A nanobody against a DUF4252 domain-containing protein from Prevotellaceae

The target is a DUF4252 domain-containing protein from the bacterial family Prevotellaceae. Its site combines several strands, their connecting loops and a neighbouring helical stretch.

Target sequence: MSFFNKPMLMKKILWMLLLLVNFQWVSAQEAQALINEFKTQKSAEYMNVSHAMMGIAALKVKNDNVKALLKQIKTMKILELSECDKNVRKKFIEKAQKLTVKGYEECTRVRDGDDNTLILMKGNDKVINELLVLSNDKNDCTCVLVIGQIDMNSLQGVIDMVKANAD

Starting nanobody (VHH) sequence: QVQLVESGGGLVQPGGSLRLSCAASGFTVSDVMINWYRQVPGQGLEWVTSILASGRIFYADSVKGRFTVSRDNPKSTVSLQMNSLKPEDTGVYYCMAFVARKGIRSHWGQGTQVTVSS

The predicted pose of the binder on its target:
């Protein structure tokens, strides 16, 4: 059989399947999966704030605007990598940057020496379903993933709330 | 240091146009989300439009079709073209950026007054 007969067709089909696997791998590398991969790293700290806890926090808040913000959040996942090895932090940052493939858009990015800040969002024209805020500098590496149905009017307030946790 | 300076406000009749400019320094304007807000008399601060680092643009429903935001990266500016202005558009317009130098910080300009009145 020539190189372009059944063996070549099988190689092309395998190559197409490999491309599909790579596409699925990229699609499966979502922000939640990334958090889950790194939360078990040595010296990593992880906190998941549930919708029920958001509801309880909202009852204690006097400011109606902040109360409305909390109701838009289903969960908030906080990952602290500050005490992890530099190689672990670097790998996390590189994987987070790859989330800018289909589905996540860069709101803000800054690279200033060793300092990296990244704000990514996923959603549609009206609603933000996922907001990822990554802040990394010489001493600190913090990632907050906010999951919910956040309108654009509320984005400023959500980012301010996330910044307070990254303190 | 990060600085944002708004300009281009003024007095205009209903149906008129204004073009606001936000001059940015201390960061690369294409790397950050730039936002326009307005302080309307008797009301709180209202979000108007955002342009992401990716270049995607969002508008509040109240301004869709009348306002256009644009970014000029070589000049480090973001502009807000406001057409078909209404008295309800009266307010102080602020640009704001989420700039990350040692954590994420929101940086605000001083604002520029827009008055729509006959």
């Amino acid at each position: 059989m020539s190189f372009f007969n059944k063996p070549m067709l099988m190689k092309k089909i395998l190559w197409m399947l490999l491309l599909l696997v790579n596409f699925q791998w990229v699609s499966a590398q979502e922000a939640q999966a990334l958090i889950n991969e790194f939360k078990t790293q040595k010296s990593a700290e992880y906190m998941n704030v549930s919708h029920a806890m958001m509801g309880i926090a909202a009852l204690k808040v006097k400011n109606d605007n902040v109360k409305a913000l909390l109701k838009q959040i289903k969960t908030m996942k906080i990952l602290e990598l500050s005490e992890c090895d530099k190689n672990v932090r670097k790998k996390f940052i590189e994987k987070a940057q790859k989330l800018t493939v289909k589905g996540y858009e860069e709101c803000t990015r800054v690279r200033d020496g060793d300092d990296n800040t990244l704000i990514l969002m996923k959603g549609n024209d009206k609603v933000i379903n996922e907001l990822l805020v990554l802040s990394n500098d010489k001493n600190d590496c913090t990632c907050v993933l906010v999951i919910g149905q956040i309108d654009m009017n509320s984005l400023q307030g959500v980012i301010d709330m996330v910044k307070a946790n990254a303190d | 240091q990060v600085q944002l300076v708004e300009s281009g406000g003024g007095l205009v009749q209903p149906g008129g146009s204004l073009r606001l400019s936000c001059a940015a320094s201390g960061f690369t304007v294409s790397d950050v989300m730039i936002n326009w807000y307005r302080q309307v008399p008797g009301q709180g601060l209202e979000w108007v439009t955002s342009i992401l680092a990716s270049g995607r643009i969002f508008y509040a429903d109240s301004v869709k079709g009348r306002f256009t935001v644009s970014r000029d990266n070589p000049k480090s500016t973001v502009s807000l073209q406001m057409n078909s202005l209404k008295p309800e558009d009266t307010g102080v317009y602020y640009c704001m950026a989420f700039v990350a130098r040692k954590g994420i910080r929101s940086h605000w300009g001083q604002g520029t007054q827009v008055t729509v009145s006959s």

Residues are numbered sequentially along each chain, not by an antibody scheme. All structures and binding effects here come from computation, not from measurement.

At the start, the nanobody's CDR1 and CDR2 form backbone hydrogen bonds with the target strand from Glu106 to Arg109. CDR3 rests on the target's Ile119, Val133 and Ile159, and the framework meets its Met152 and Gln156. Every swap is in the nanobody, and each round is compared with the parent, the best design up to that point.

Round 1 makes Ala53Met in CDR2, and predicted binding is unchanged. Alanine forms backbone hydrogen bonds with the target's Glu106 and Cys107. Methionine loses these but lies along the strand as far as Arg109, so the added packing may offset the loss. The parent stays.

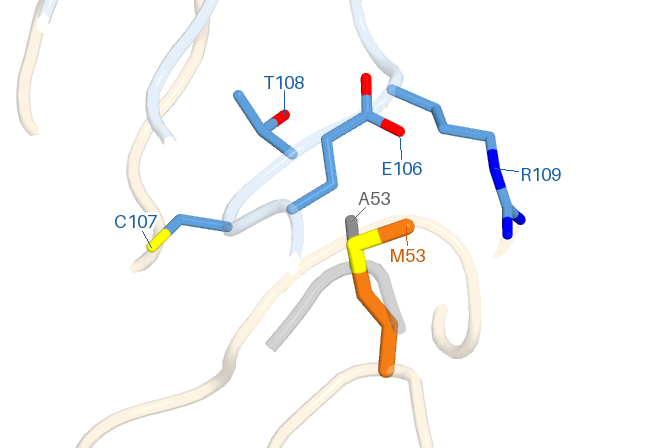
Ala53Met beside target Glu106 to Arg109, with the old side chain gray, the new one orange and target residues blue. Dashes in these pictures mark polar contacts in a single prediction; the discussion ignores those that don't recur across predictions.

Round 2 tries Ser30Tyr in CDR1, which ranks about level with the parent. Serine only grazes the target's Arg109, and the much larger ring does no more. The swap is not kept.

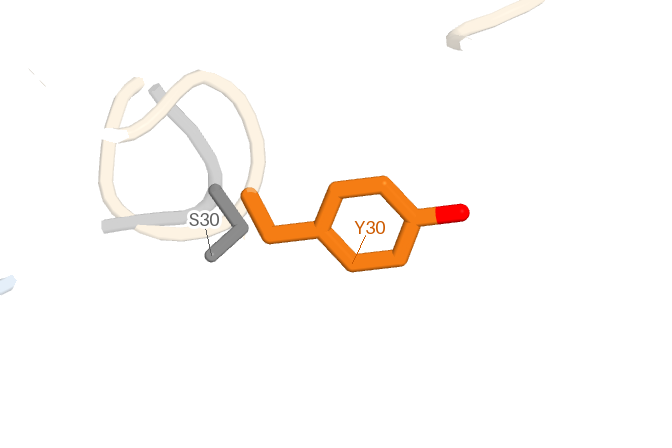
Ser30Tyr, with no target residue near enough to draw.

Round 3 combines Ala53Leu with Ile104Leu and Ser106Ile in CDR3, and the design is predicted to bind more weakly. Leu53, like methionine, trades backbone hydrogen bonds for packing. Leu104 keeps the target's Ile119 and gains Ile159 but leaves Thr117 and Val133, while Ile106 settles against Gln156 and Ile159. The nanobody's Asp31 also loses its salt bridge to target Arg109. No single swap can be blamed, and all are dropped.

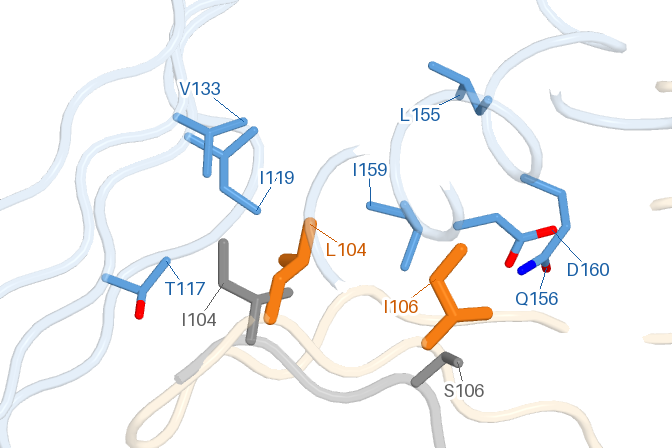
Ile104Leu and Ser106Ile among target residues including Ile119, Val133, Gln156 and Ile159.

With Ser30Thr in round 4, predicted affinity holds steady. Threonine adds a methyl group but stays just as marginal to the target's Arg109, so serine remains.

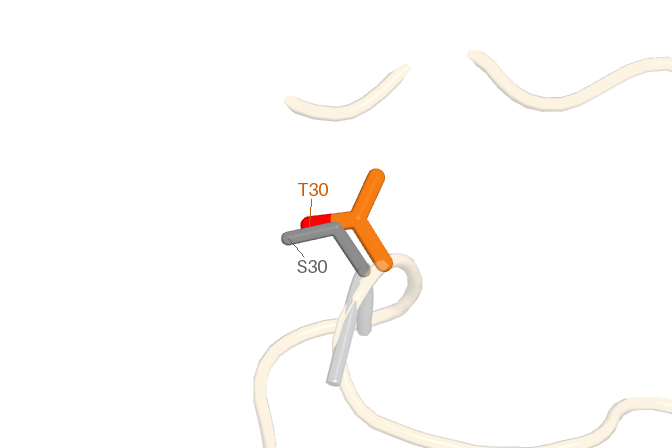
Ser30Thr, with no target residue in drawing range.

Round 5 tests Ser30Asn, and predicted binding is again unchanged. The amide finds no hydrogen-bond partner on the target. Small, polar and aromatic residues fare alike here, which suggests that position 30 lies outside the working interface. The parent is retained.

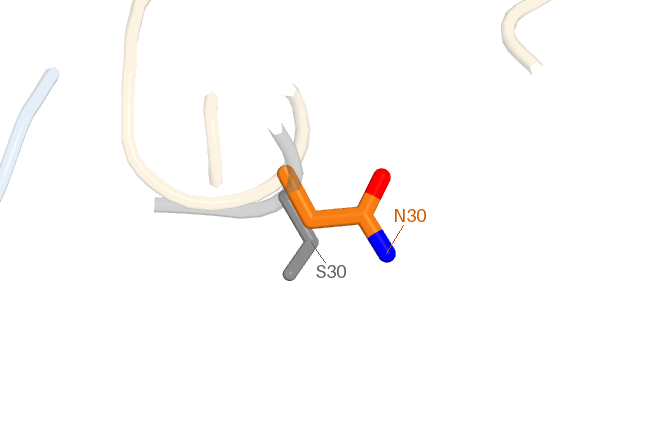
Ser30Asn, shown without target residues because none is close.

Round 6 makes Met33Phe in CDR1, and the design ranks lower. Methionine packs against the target's Cys107 and Leu155, with hydrogen bonds to Cys107 and Thr108. Phenylalanine keeps the packing and adds Ile159, but the Thr108 bond disappears, as does the contact of the nanobody's Val32 with that residue. The ring may sit in a way that loosens the hold on the strand. Methionine stays.

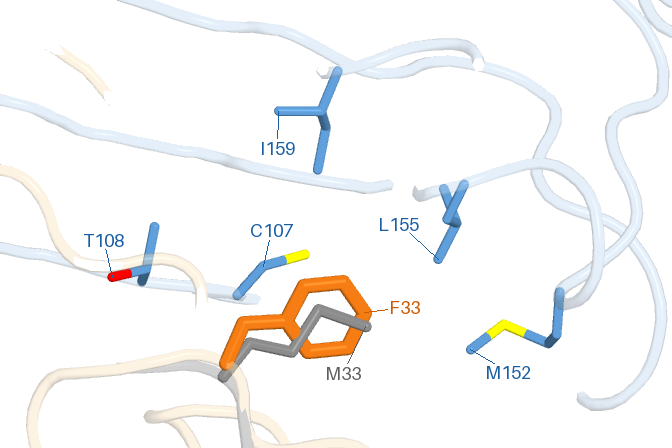
Met33Phe near target Cys107, Thr108, Leu155 and Ile159.

Round 7 introduces Arg56Lys in CDR2, and predicted binding is improved. Arginine forms salt bridges with the target's Glu105 and Asp125, whereas lysine merely packs against Glu105, so the local contacts do not explain the gain. Elsewhere, the nanobody's Tyr37 and Trp47 gain hydrogen bonds to target Met152 and Asn153, and its Leu52 meets Glu105. The shorter side chain may let the framework sit better against the helix. This design becomes the parent.

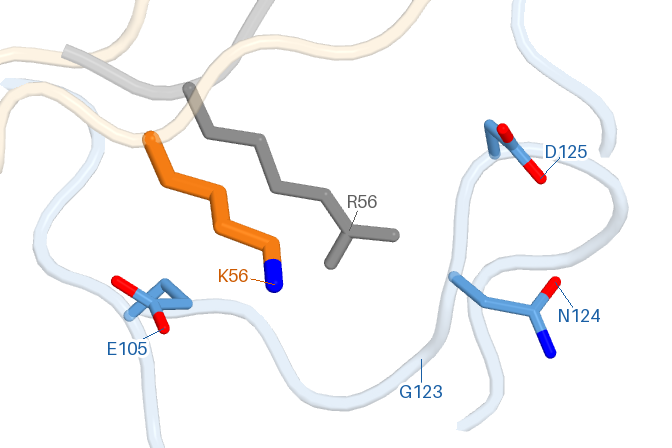
Arg56Lys beside target Glu105, Gly123, Asn124 and Asp125.

Phe98Met, the CDR3 swap in round 8, is predicted to bind worse. Phenylalanine covers the target's Leu155, Gln156 and Ile159, and methionine no longer reaches Leu155. The nanobody's Tyr37 also loses its bond to target Met152, and its Ser106 and Trp108 come away from Gln156. This wider loosening along the helix may matter more than the side chain's own lost contact. The swap is discarded.

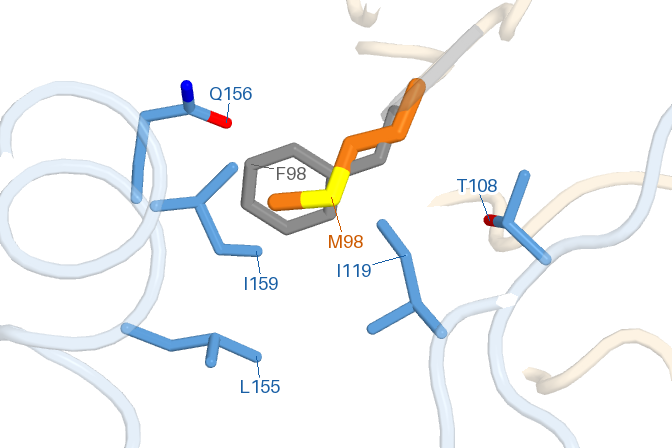
Phe98Met near target Thr108, Leu155, Gln156 and Ile159.

In round 9, Met33Trp is predicted to bind more tightly. Tryptophan preserves methionine's packing and its hydrogen bonds to the target's Cys107 and Thr108, and also reaches Ile119, Ile128 and Leu131. The indole appears to fill a hydrophobic pocket between strands and helix. Phenylalanine neither reached those residues nor kept the Thr108 bond, so aromatic character alone seems insufficient. Trp33 is carried forward.

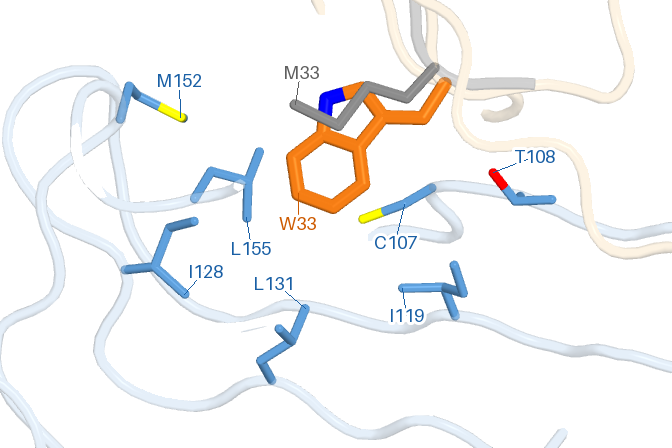
Met33Trp among target residues including Cys107, Ile119, Ile128, Leu131 and Leu155.

Round 10 brings together Asp31Glu, Ala53Glu and Ala100Ile, and predicted affinity decreases sharply. Asp31 holds the target's Arg109 through a salt bridge and a backbone hydrogen bond, and the longer glutamate loses both, bonding to Thr108 instead. Glu53 puts a negative charge beside the target's Glu106. Ile100, in CDR3, adds packing on target Thr108, but the nanobody's Phe98 loses its bond to that residue. The lost bridge and the repulsion are plausible causes, though neither is tested alone. The parent stays.

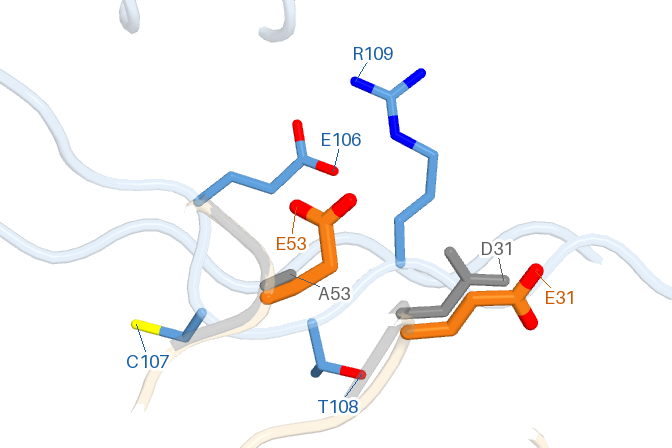
Ala53Glu and Asp31Glu along target Glu106, Cys107, Thr108 and Arg109.

Round 11 makes Trp33Glu, which ranks far lower. The model cannot place this nanobody on the target with confidence, so there are no new contacts to compare. Removing the indole and offering a charge to a pocket lined with isoleucine and leucine is probably very costly. Tryptophan is retained.

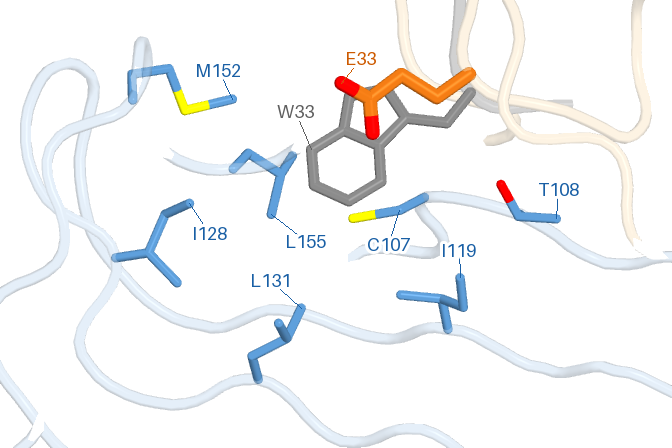
Trp33Glu with target residues including Ile119, Ile128, Leu131 and Leu155.

Round 12 changes CDR3 with Phe98Ile, Ile104Val and Ser106Gly, and predicted affinity increases. Ile98 maintains the ring's contacts with the target's Thr108, Leu155 and Ile159. Val104 still touches Ile119, Val133 and Ile159, and packs on Lys163 in place of a hydrogen bond to it. Gly106 gives up serine's bond to Gln156. Elsewhere, the nanobody's Asp31 gains a salt bridge to target Arg111, and its Met96 meets Leu155. A slimmer loop may fit more comfortably against the helix, but the credit belongs to the set, which passes into the new parent.

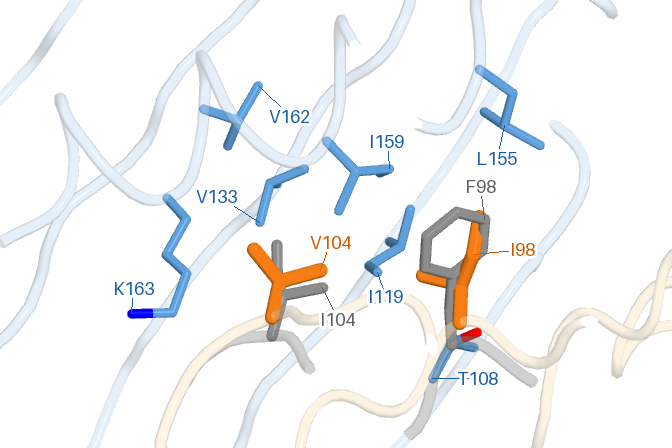
Ile104Val and Phe98Ile near target Ile119, Val133, Leu155, Ile159 and Lys163.

Lys102Arg, in CDR3, leaves predicted binding unchanged in round 13. Lysine only brushes the target's Asp115, and arginine makes no lasting contact. A nearby acid evidently does not guarantee a salt bridge, and lysine stays.

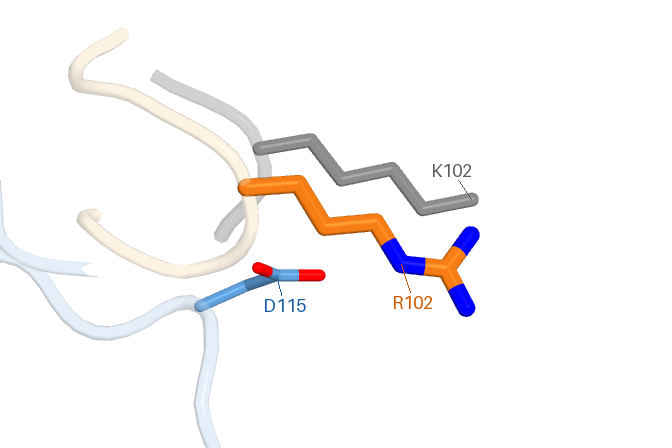
Lys102Arg with target Asp115.

Round 14 reverses a CDR3 charge with Arg105Glu, and the design ranks about the same. Arginine sits near the like charge of the target's Lys163, while glutamate forms a salt bridge with it. Water may screen this pair enough that it matters little, or the loss of packing between the nanobody's Trp108 and target Gln156 may cancel the benefit. The swap is not adopted.

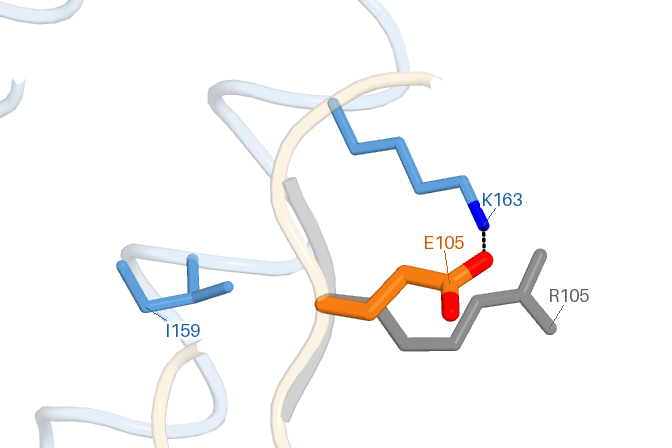
Arg105Glu beside target Ile159 and Lys163.

Round 15 combines Trp33Ile, Ser50Thr and Ile98Pro, and predicted binding is greatly reduced. Ile33 keeps its hydrogen bonds to the strand, but of the target's pocket residues it touches only Cys107. Thr50, in CDR2, loses serine's faint contact with target Met152. Pro98 loses the backbone bond to Thr108 and moves from Leu155 and Ile159 to Gln156, and the whole nanobody shifts. The emptied pocket is a likely contributor, although proline may also distort CDR3. None is kept.

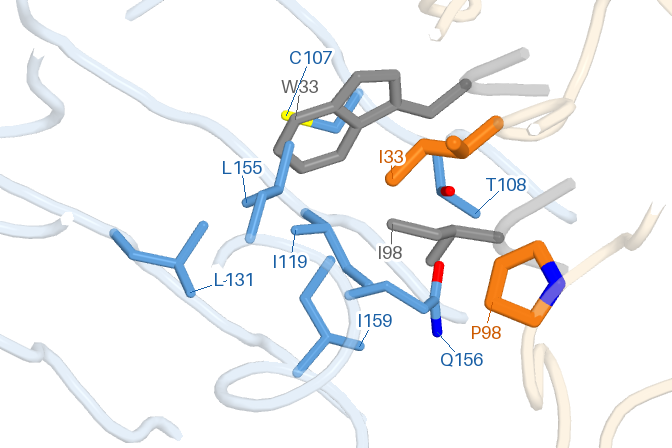
Trp33Ile and Ile98Pro among target residues including Cys107, Thr108, Leu155 and Ile159.

Round 16 tries Val32Ile, Ile98Tyr and Gly106Lys, which together are predicted to bind worse. Position 32, in CDR1, has little contact either way. Tyr98 keeps the target's Ile159 but loses Thr108 and Leu155, while Lys106 gains a hydrogen bond to Gln156 and a salt bridge to Asp160. The nanobody's Trp33 loses its bond to target Cys107 and exchanges Ile119 and Ile128 for Met121 and Ile159. The added bulk may unseat the indole, at a cost the new polar contacts do not repay. The parent stands.

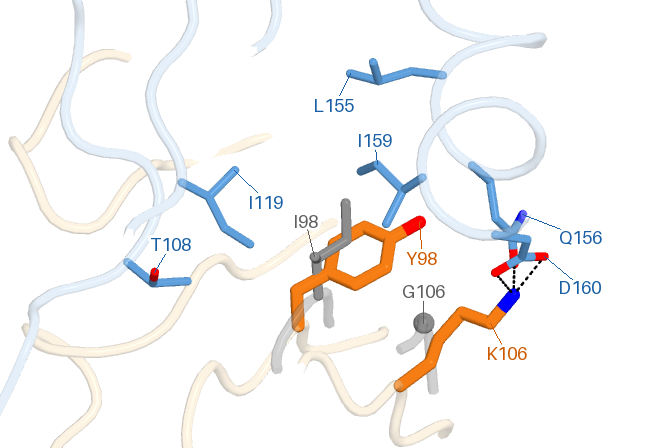
Ile98Tyr and Gly106Lys near target Thr108, Leu155, Gln156, Ile159 and Asp160.

Round 17 alters CDR2 with Ser50Arg, Leu52Arg and Ala53Ser, and the design is predicted to bind far more weakly. No reliable placement emerges. In the parent, Ser50 lies near the target's Met152, Leu52 packs on Glu105, Cys107 and Met121, and Ala53 bonds to the strand's backbone. Long, charged arginines probably suit this largely nonpolar patch poorly, though the swaps cannot be separated. All are rejected.

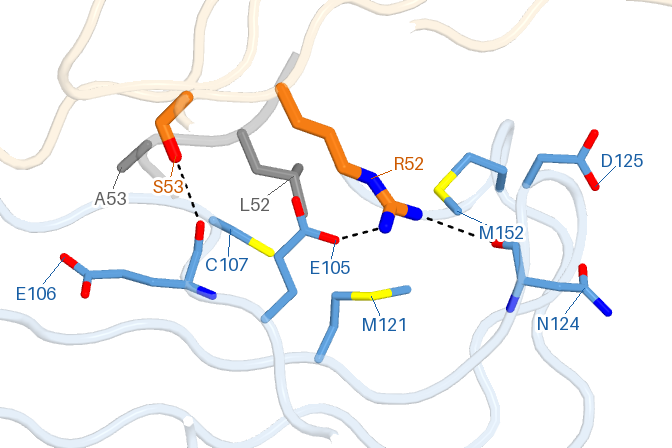
Leu52Arg and Ala53Ser with target residues including Glu105, Cys107, Met121 and Met152.

Round 18 makes Ile98Ala, and predicted binding is essentially unchanged. Alanine loses the packing on the target's Leu155 and Ile159 but keeps the backbone hydrogen bond to Thr108. With Trp33 present, side-chain packing at position 98 seems dispensable. Isoleucine stays.

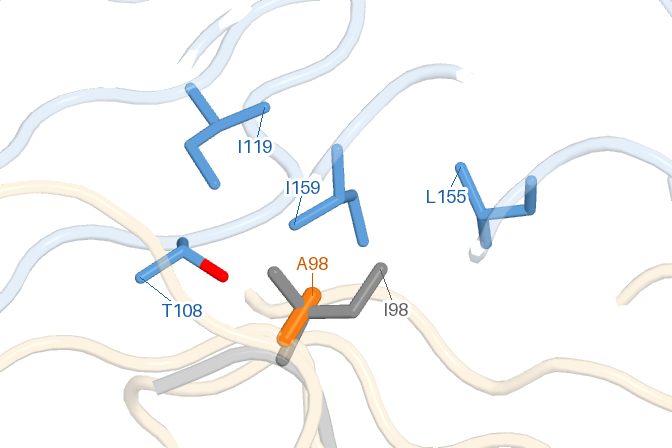
Ile98Ala near target Thr108, Ile119, Leu155 and Ile159.

The best design overall is the one from round 12, carrying Met33Trp, Arg56Lys, Phe98Ile, Ile104Val and Ser106Gly. It is predicted to bind far better than the starting nanobody, and its interface is modelled with confidence.

Final nanobody sequence: QVQLVESGGGLVQPGGSLRLSCAASGFTVSDVWINWYRQVPGQGLEWVTSILASGKIFYADSVKGRFTVSRDNPKSTVSLQMNSLKPEDTGVYYCMAIVARKGVRGHWGQGTQVTVSS

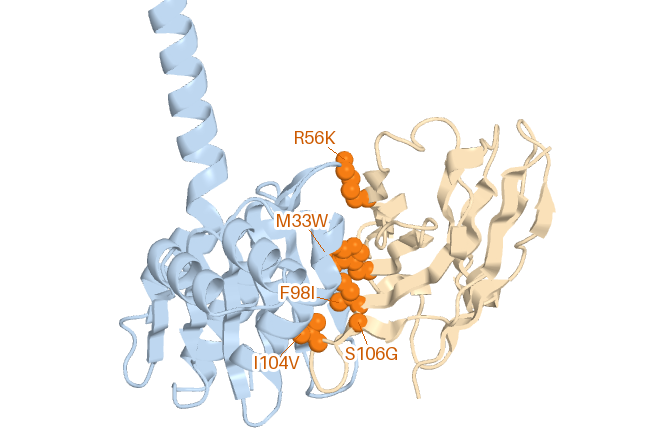
The final complex, with the target pale blue, the nanobody pale orange and side chains that differ from the start as orange spheres.

The predictions favor a binder that follows the target strand from Glu106 to Arg109 with backbone hydrogen bonds and fills the pocket lined by Ile119, Ile128, Leu131 and Leu155. Tryptophan at nanobody position 33 does this best of the residues tried. Around it, the favored design keeps Asp31 paired with target Arg109 and Arg111, a nonpolar Leu52 against Cys107 and Met121, and lysine in preference to arginine at 56. Its framework residues Tyr37, Trp47 and Trp108 hold the target's Met152, Asn153 and Gln156. In CDR3, the predictions favor a compact set: isoleucine or alanine at 98, with valine at 104 and glycine at 106.

They disfavor an acid or phenylalanine at 33 and methionine at 98. With less certainty, since these swaps come in groups, they also argue against arginines at 50 and 52, glutamates at 31 and 53, proline at 98 and extra bulk at 98 and 106. Swaps at nanobody positions 30, 102 and 105 make little predicted difference, even when one creates a salt bridge.